The target is a BadM/Rrf2 family transcriptional regulator from Alphaproteobacteria, possibly a single domain of it. Its site is a largely hydrophobic surface formed by helices, nearby loops and the N-terminus.

Target sequence: MLSQKARYALHAAIHLARAETRVPSAEIAQAEGIPPKFLEQLLAELKRRGIVESRRGPSGGYVLARPANEITFAQILRAVEGPLALAPCARAAAPKRCDDCEDMESCAIRPILVAVRQTSALLLEGMSLAEAAGGKKVSFG

The starting binder is a 73-residue minibinder with two helices: GHMTPIDLVEKVMDADERIAADLMRYQRKFRRRIKAGENKEEAREERDEILRELLRAFKRILQEAAREYNEAQ

The predicted pose of the binder on its target:
Amino acid sequence: MLSQKARYALHAAIHLARAETRVPSAEIAQAEGIPPKFLEQLLAELKRRGIVESRRGPSGGYVLARPANEITFAQILRAVEGPLALAPCARAAAPKRCDDCEDMESCAIRPILVAVRQTSALLLEGMSLAEAAGGKKVSFG
Amino acid sequence: GHMTPIDLVEKVMDADERIAADLMRYQRKFRRRIKAGENKEEAREERDEILRELLRAFKRILQEAAREYNEAQ
């Protein structure tokens, strides 16, 4: 299940993709129903990860840092959630032993957990903000 | 039936969470069977079949979710 933070991040990013102009954070918060202070923290995280840019001042606001077709749902989720695998040992980067792990190399279920994660990642890597805004079809195959 | 891109992602993440939880729960069940003295090779063969079935079921869920999303577009 997506966290509230992840849902807010995706909504804010899609809003920016549709707007195609610089948008003040207060306007994003009002349009998407996001608490303003929470959105400011969220946008700061997205900026640190190169997903959005900001400009200061009275005409300031946020815009996507890259074209919408180059920003994927996977990138946004990793920025706000970190590794996307439920099982720590199945993470693509920096795998960690789970609480019940005796040995990752000999674990019978780890290869299946990795396959599950890789399958999910294909969808998330293939869904760009442009596709989400434009309604393009997806495939796992 | 209206399915947004965020709805699709949520379905995928939910399926991922469920299958991962099932796999970890079954790993505990397998360990208990070995500690209880069951034949290791027979238990392993049963485990391997169930793991394959779980992975196939997961892939079917994702394919159906993608199909439903595509039809709504």
């Amino acid at each position: 299940m997506l966290s509230q933070k992840a849902r807010y991040a995706l909504h804010a990013a899609i809003h920016l993709a549709r707007a195609e102009t610089r948008v003040p954070s207060a306007e994003i918060a009002q349009a998407e129903g996001i608490p303003p202070k929470f959105l400011e923290q969220l946008l700061a995280e997205l900026k640190r990860r190169g997903i959005v840019e900001s400009r200061r001042g009275p005409s300031g606001g946020y815009v996507l840092a890259r074209p919408a077709n180059e920003i994927t749902f996977a990138q946004i989720l990793r920025a706000v959630e970190g590794p996307l695998a439920l099982a720590p040992c199945a993470r693509a980067a920096a795998p960690k032993r789970c609480d019940d792990c005796e040995d990752m190399e000999s674990c019978a279920i780890r290869p299946i957990l990795v396959a599950v994660r890789q399958t999910s990642a294909l969808l998330l890597e293939g869904m760009s903000l442009a596709e989400a805004a434009g309604g393009k079809k997806v495939s796992f195959g | 039936g209206h399915m947004t891109p965020i709805d699709l992602v949520e379905k995928v993440m939910d399926a991922d969470e469920r299958i991962a939880a099932d796999l970890m729960r079954y790993q505990r069940k397998f360990r208990r069977r070995i500690k209880a003295g069951e034949n290791k090779e027979e238990a392993r063969e049963e485990r391997d079949e169930i793991l394959r079935e779980l992975l196939r079921a997961f892939k079917r869920i994702l394919q159906e979710a993608a199909r439903e999303y595509n039809e709504a577009q």

Every structure and outcome here comes from a prediction model, and none from a binding experiment. Each candidate is made from, and compared with, the best design so far. Substituted residues always belong to the binder, and the residues they touch belong to the target.

Problem: What do Ile6Leu, Glu10Arg, Val12Leu and Tyr69Leu do together? Ile6 packs on target Leu10, His11 and Ile14, while Glu10 touches Leu2 and forms a salt bridge with Arg7. Val12 meets Ser120 and Leu123, and Tyr69 contacts Met127, Val138 and the Lys136 backbone.

Solution: Predicted binding is much weaker, and no reliable binding arrangement emerges. Placing arginine beside target Arg7 may turn attraction into repulsion, though any of the four could contribute.

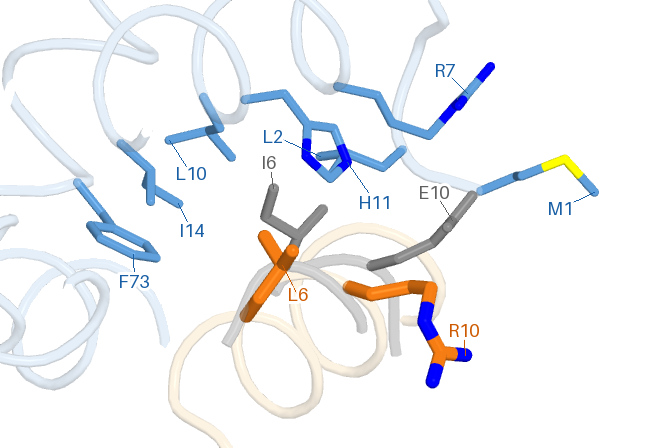
Ile6Leu and Glu10Arg near target Leu2, Arg7, His11 and Ile14, with old side chains gray, new ones orange and target residues blue. In every panel, a dashed line is a polar contact in that particular model; the text follows the consensus of the predictions, so the two can differ.

Problem: How does a candidate with Glu17Leu, Ala20Ile, Ala21Phe and Leu62Glu fare? Glu17 hydrogen-bonds to the target's Met1 backbone, Ala20 rests on Leu86, Ala21 grazes it, and Leu62 packs on Thr119 and Phe140.

Solution: Computed binding goes down. Leu17 loses the hydrogen bond, Ile20 meets Leu113 instead, and Phe21 finds no lasting partner. Glu62 keeps its neighbors and hydrogen-bonds to Thr119, but a charge against Phe140 may be costly.

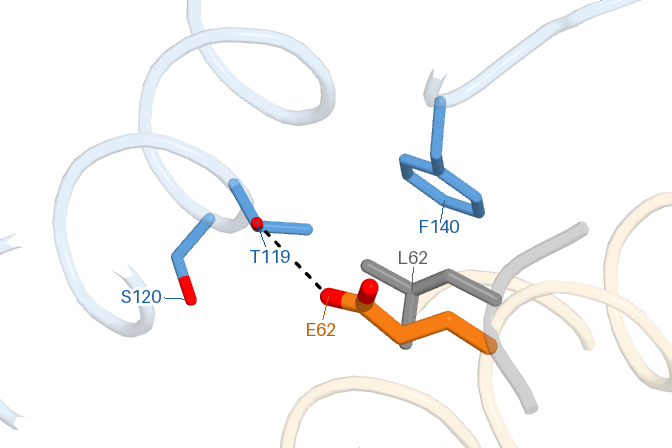
Leu62Glu with target Thr119, Ser120 and Phe140.

Problem: What follows from Glu17Asn and Gln73His? Glu17 bonds to the target's Met1 backbone, and Gln73, at the binder's end, touches Gly135.

Solution: Predicted affinity is about the same. Asn17 only brushes Met1 and Leu86, and His73 only brushes Gly135 and Lys137, suggesting that neither original contact contributes much.

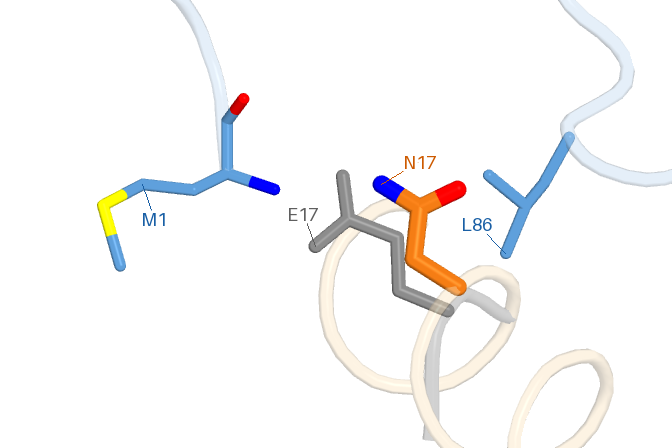
Glu17Asn with target Met1 and Leu86.

Problem: What about Leu62Pro with Tyr69Phe? Leu62 lies against target Thr119 and Phe140. Tyr69 packs on Met127 and Val138 and hydrogen-bonds to the Lys136 backbone.

Solution: The pair is computed to be unfavorable. Pro62 retains both partners, but proline tends to disrupt a helix. Phe69, lacking the hydroxyl, keeps only Val138. Either effect could account for the decline.

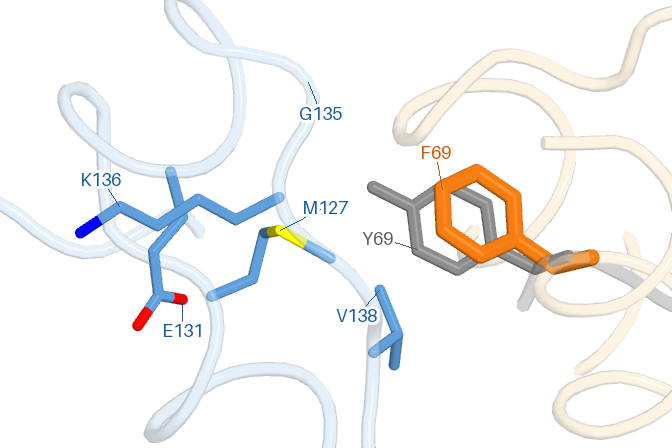
Tyr69Phe with target Met127, Lys136 and Val138.

Problem: What does Val12Ile do alone? Val12, in the first helix, packs on target Ser120 and Leu123.

Solution: Predicted binding is stronger, and this becomes the best design so far. Ile12 keeps both contacts and reaches Leu124, while binder Leu8 and Val9 gain Met127, although a few other contacts fade. The extra carbon probably fills hydrophobic space while preserving valine's branching near the backbone.

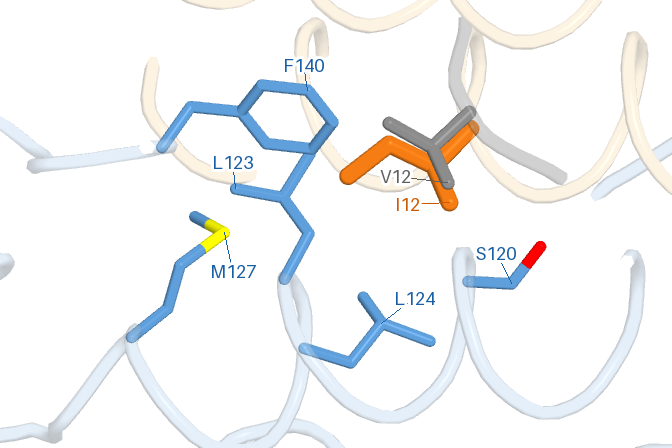
Val12Ile with target Ser120, Leu123 and Leu124.

Problem: With Ile12 in place, what do Leu8Val, Ile19Tyr, Lys59Thr and Asn70Glu bring? Leu8 touches target Met127, Ile19 touches Val116, and Lys59 skims Thr119 and Phe140. Asn70 packs on Lys137 and Val138 and bonds to the latter's backbone.

Solution: Predicted affinity is lower. Val8 keeps Met127 and Tyr19 adds Ile112, but Thr59 and Glu70 make no stable contact. Binder Leu51 and Leu55 lose Ile109 and Ile112 respectively, so the bulky tyrosine may crowd that patch.

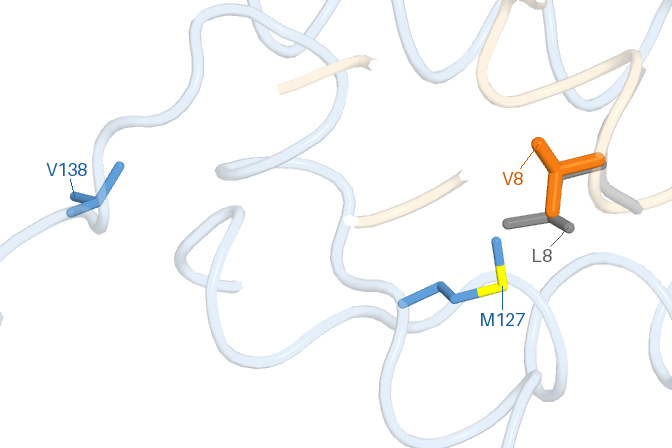
Leu8Val with target Met127 and Val138.

Problem: How do Pro5Tyr and Val9Ile affect the start of the first helix? Pro5 sits on target Phe73 and Ala132, and Val9 contacts Leu2, Leu10, Phe73, Leu124 and Met127.

Solution: Computed binding goes down. Tyr5 adds Met127, Val138 and a hydrogen bond to the Leu123 backbone, while Ile9 trades Leu10 and Met127 for Leu123. Binder Ile12, Ala20 and Leu55 each lose a contact, so the combined bulk may disturb the fit farther along.

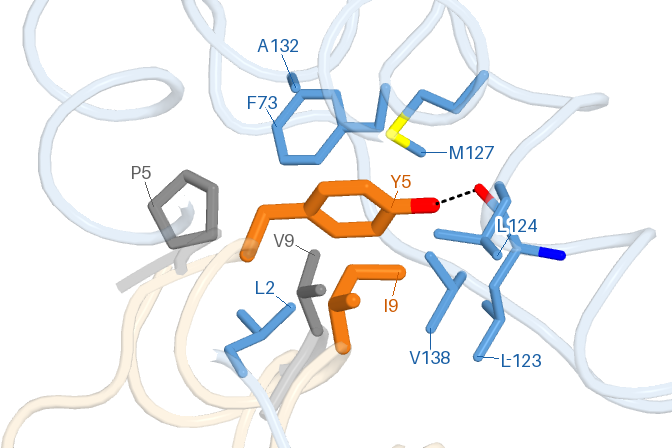
Pro5Tyr and Val9Ile with target Leu2, Phe73, Leu123, Met127 and Ala132.

Problem: What results from Glu17Asp, Phe58Leu and Asn70Tyr? Glu17 bonds to the target's Met1 backbone, Phe58 packs on Val116 and Thr119, and Asn70 engages Lys137 and Val138.

Solution: Predicted affinity is far lower, and the model cannot place the binder with confidence. Since position 17 has already tolerated a shorter residue, the lost ring at 58 or the added bulk at 70 is the likelier cause.

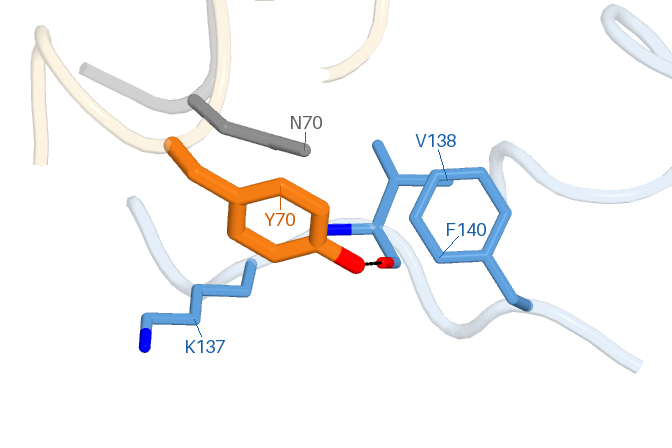
Asn70Tyr with target Lys137, Val138 and Phe140.

Problem: What is the effect of Asp14Thr and Gln63Glu? Asp14 hydrogen-bonds to the target's Met1 backbone, and Gln63 leans on Phe140.

Solution: Computed binding holds roughly steady, and neither substitution is kept. Thr14 preserves the hydrogen bond, so a neutral polar group seems sufficient there. Glu63 has only a faint contact with Phe140.

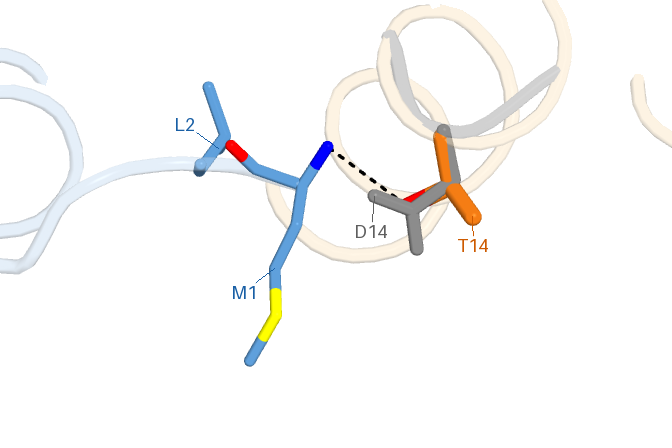
Asp14Thr with target Met1 and Leu2.

Problem: How do Ile6Leu, Leu8Ile, Leu23His and Arg28Glu play out? Ile6 packs on target Arg7, Leu10, His11 and Ile14, Leu8 on Met127, and Leu23 on Ile112 and Leu113. Arg28 forms a salt bridge with Asp100.

Solution: The set is computed to be strongly unfavorable, and the binder shifts position. Leu6 retains only His11 and Ile14, Ile8 keeps Met127, and His23 and Glu28 disengage. Polar histidine probably suits the hydrophobic patch poorly, and glutamate may repel Asp100. Ile6Leu has now appeared in two large declines, though never alone.

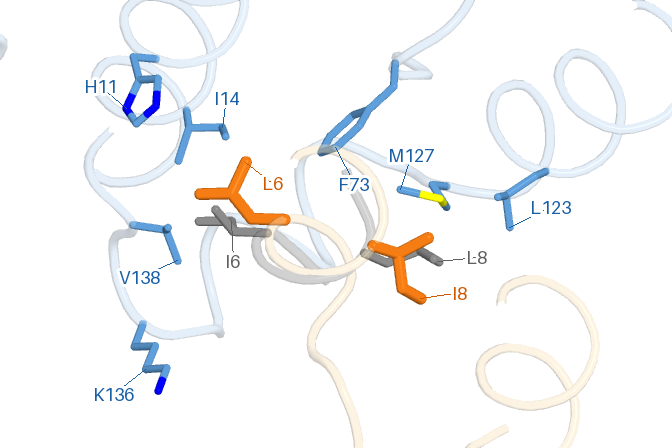
Ile6Leu and Leu8Ile near target His11, Ile14 and Met127, with the old binder overlaid on the new pose.

Problem: What happens with Glu17Met by itself? Glu17 hydrogen-bonds to the target's Met1 backbone.

Solution: Predicted binding is essentially unchanged, so Glu17 stays. Met17 makes only glancing contact with Met1 and Leu86. This isolated substitution indicates that the hydrogen bond is dispensable.

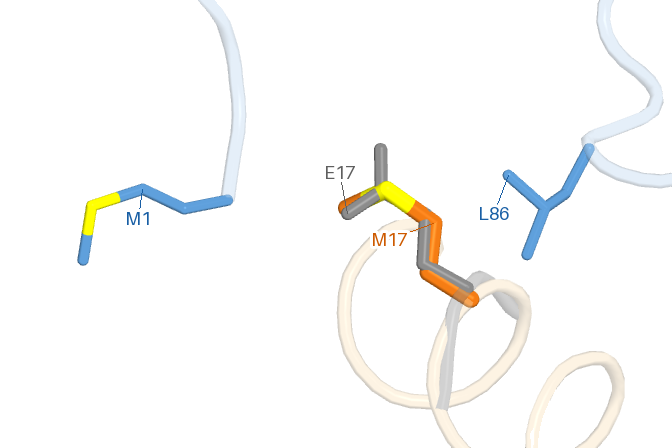
Glu17Met with target Met1 and Leu86.

Problem: What comes of Glu17Asp, Leu23Phe and Phe58Ala? Glu17 bonds to the target's Met1 backbone, Leu23 packs on Ile112 and Leu113, and Phe58 covers Val116 and Thr119.

Solution: Predicted binding is weaker. Asp17 keeps the hydrogen bond and Phe23 adds Ile109, but Ala58 scarcely reaches Val116. Removing the ring plausibly leaves a gap, consistent with the decline that included Phe58Leu.

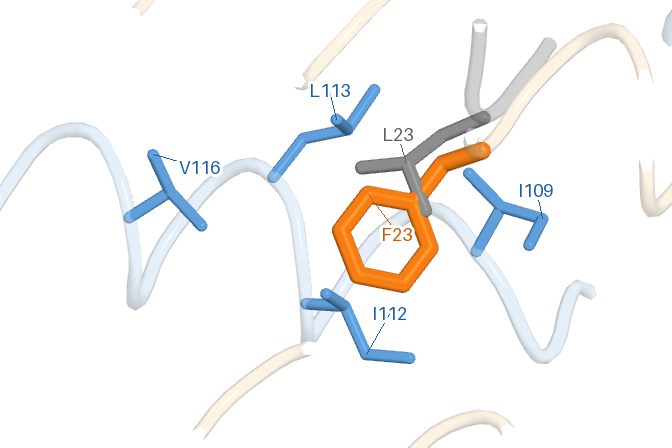
Leu23Phe with target Ile109, Ile112 and Leu113.

Problem: How does Phe58Tyr combine with Asn70Glu? Phe58 packs on target Val116 and Thr119, while Asn70 touches Lys137 and Val138 and bonds to the Val138 backbone.

Solution: Computed binding goes up, and both substitutions are carried forward. Tyr58 packs on Val116 and hydrogen-bonds to its backbone, while Glu70 has no persistent partner. Elsewhere, binder Asp16 gains a salt bridge with Arg117 and Arg28 loses its bridge with Asp100. A ring with an added hydroxyl may explain the gain, but it is not tested alone.

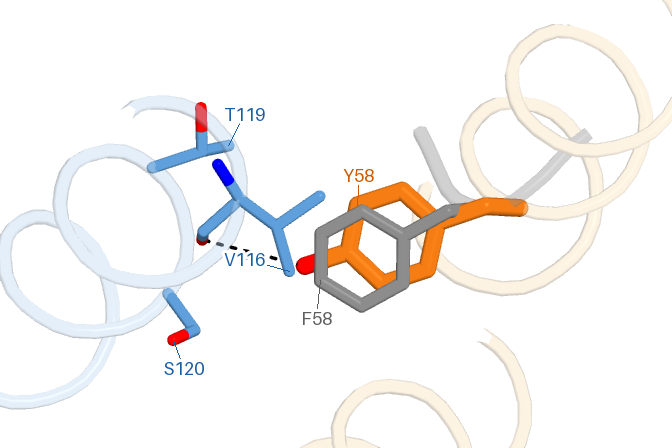
Phe58Tyr with target Val116, Thr119 and Ser120.

Problem: What do Asp16Ala, Gln27Asn and Ala66Phe do? Asp16 packs on target Leu86 and Val116, pairs with Arg117 and hydrogen-bonds to Ser120. Gln27 touches Ile109, and Ala66 now has no regular partner.

Solution: Predicted affinity is higher, making this the best design so far. Ala16 keeps only Leu86, Asn27 stays on Ile109, and Phe66 reaches Leu123. Binder Tyr58 loses its hydrogen bond, so that bond appears inessential. New hydrophobic packing and the removal of a partly buried charge may outweigh the lost polar contacts.

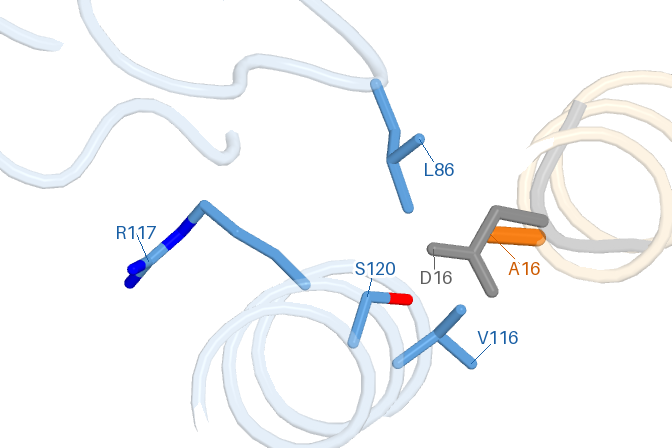
Asp16Ala with target Leu86, Val116, Arg117 and Ser120.

Problem: Where do Ile19Leu, Glu41Ala and Arg47Glu lead? Ile19 packs on target Val116, Glu41 has no consistent contact, and Arg47 grazes Ala108.

Solution: The trio is computed to be unfavorable. Leu19 hardly meets Val116, and neither Ala41 nor Glu47 engages the target. Isoleucine's shape may fit better at 19, though the contacts cannot show what the two charge changes contribute.

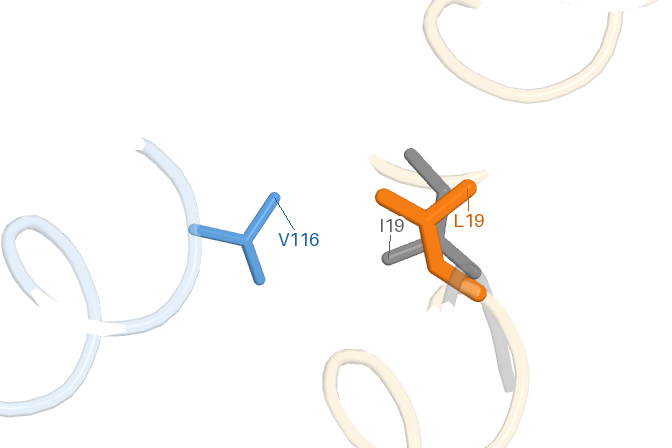
Ile19Leu with target Val116.

Problem: How does a candidate with Pro5Met, Glu10Asp, Asp14Thr and Leu55Val compare? Pro5 rests on target Phe73 and Ala132, and Glu10 touches Leu2 and pairs with Arg7. Asp14 packs on Met1 and bonds to its backbone, and Leu55 meets Ile112.

Solution: Predicted binding is stronger, and all four are kept. Met5 adds Met127 and Glu131, and Asp10 retains the salt bridge while gaining a hydrogen bond to the Leu2 backbone. Thr14 keeps its hydrogen bond and Val55 stays on Ile112. Flexible methionine may fit more easily than the earlier tyrosine, and shorter aspartate may suit the target's N-terminus, but their effects cannot be separated.

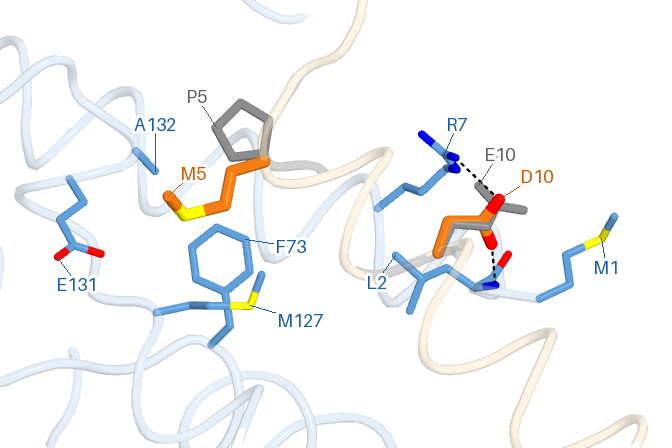
Pro5Met and Glu10Asp with target Leu2, Arg7, Phe73, Met127 and Ala132.

This candidate is the best overall, with a confidently modelled interface and much stronger predicted binding than the start. It carries Pro5Met, Glu10Asp, Val12Ile, Asp14Thr, Asp16Ala, Gln27Asn, Leu55Val, Phe58Tyr, Ala66Phe and Asn70Glu.

Final sequence: GHMTMIDLVDKIMTAAERIAADLMRYNRKFRRRIKAGENKEEAREERDEILRELVRAYKRILQEAFREYEEAQ

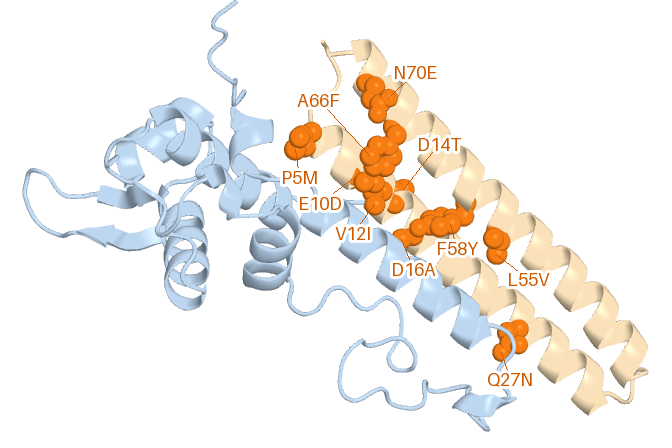
The final complex, with the target pale blue, the binder pale orange and side chains that differ from the start as orange spheres.

For this target, the predictions favor closely fitted hydrophobic side chains along the binder's first helix. Met5, Ile6, Val9 and Ile12 together cover the region around target Phe73, Leu123, Leu124 and Met127, and Ile12 is the only gain shown in isolation. Binder Ile19, Leu23, Leu51 and Val55 cover target Ile109, Ile112, Leu113 and Val116. From the second helix, aromatic rings at 58 and 66 suit target Val116 and Leu123.

Around this core, the favored design has an acid at binder position 10 facing target Arg7, a hydrogen-bonding residue at 14 beside Met1, a small residue at 16 and arginine at 28 near Asp100. Position 17 is tolerant. On the evidence of combined substitutions, the predictions disfavor reversing the charges at 10 or 28, replacing Ile6 or Ile19, enlarging 5 and 9 together, making 23 polar, shrinking 58, and placing proline or glutamate at 62.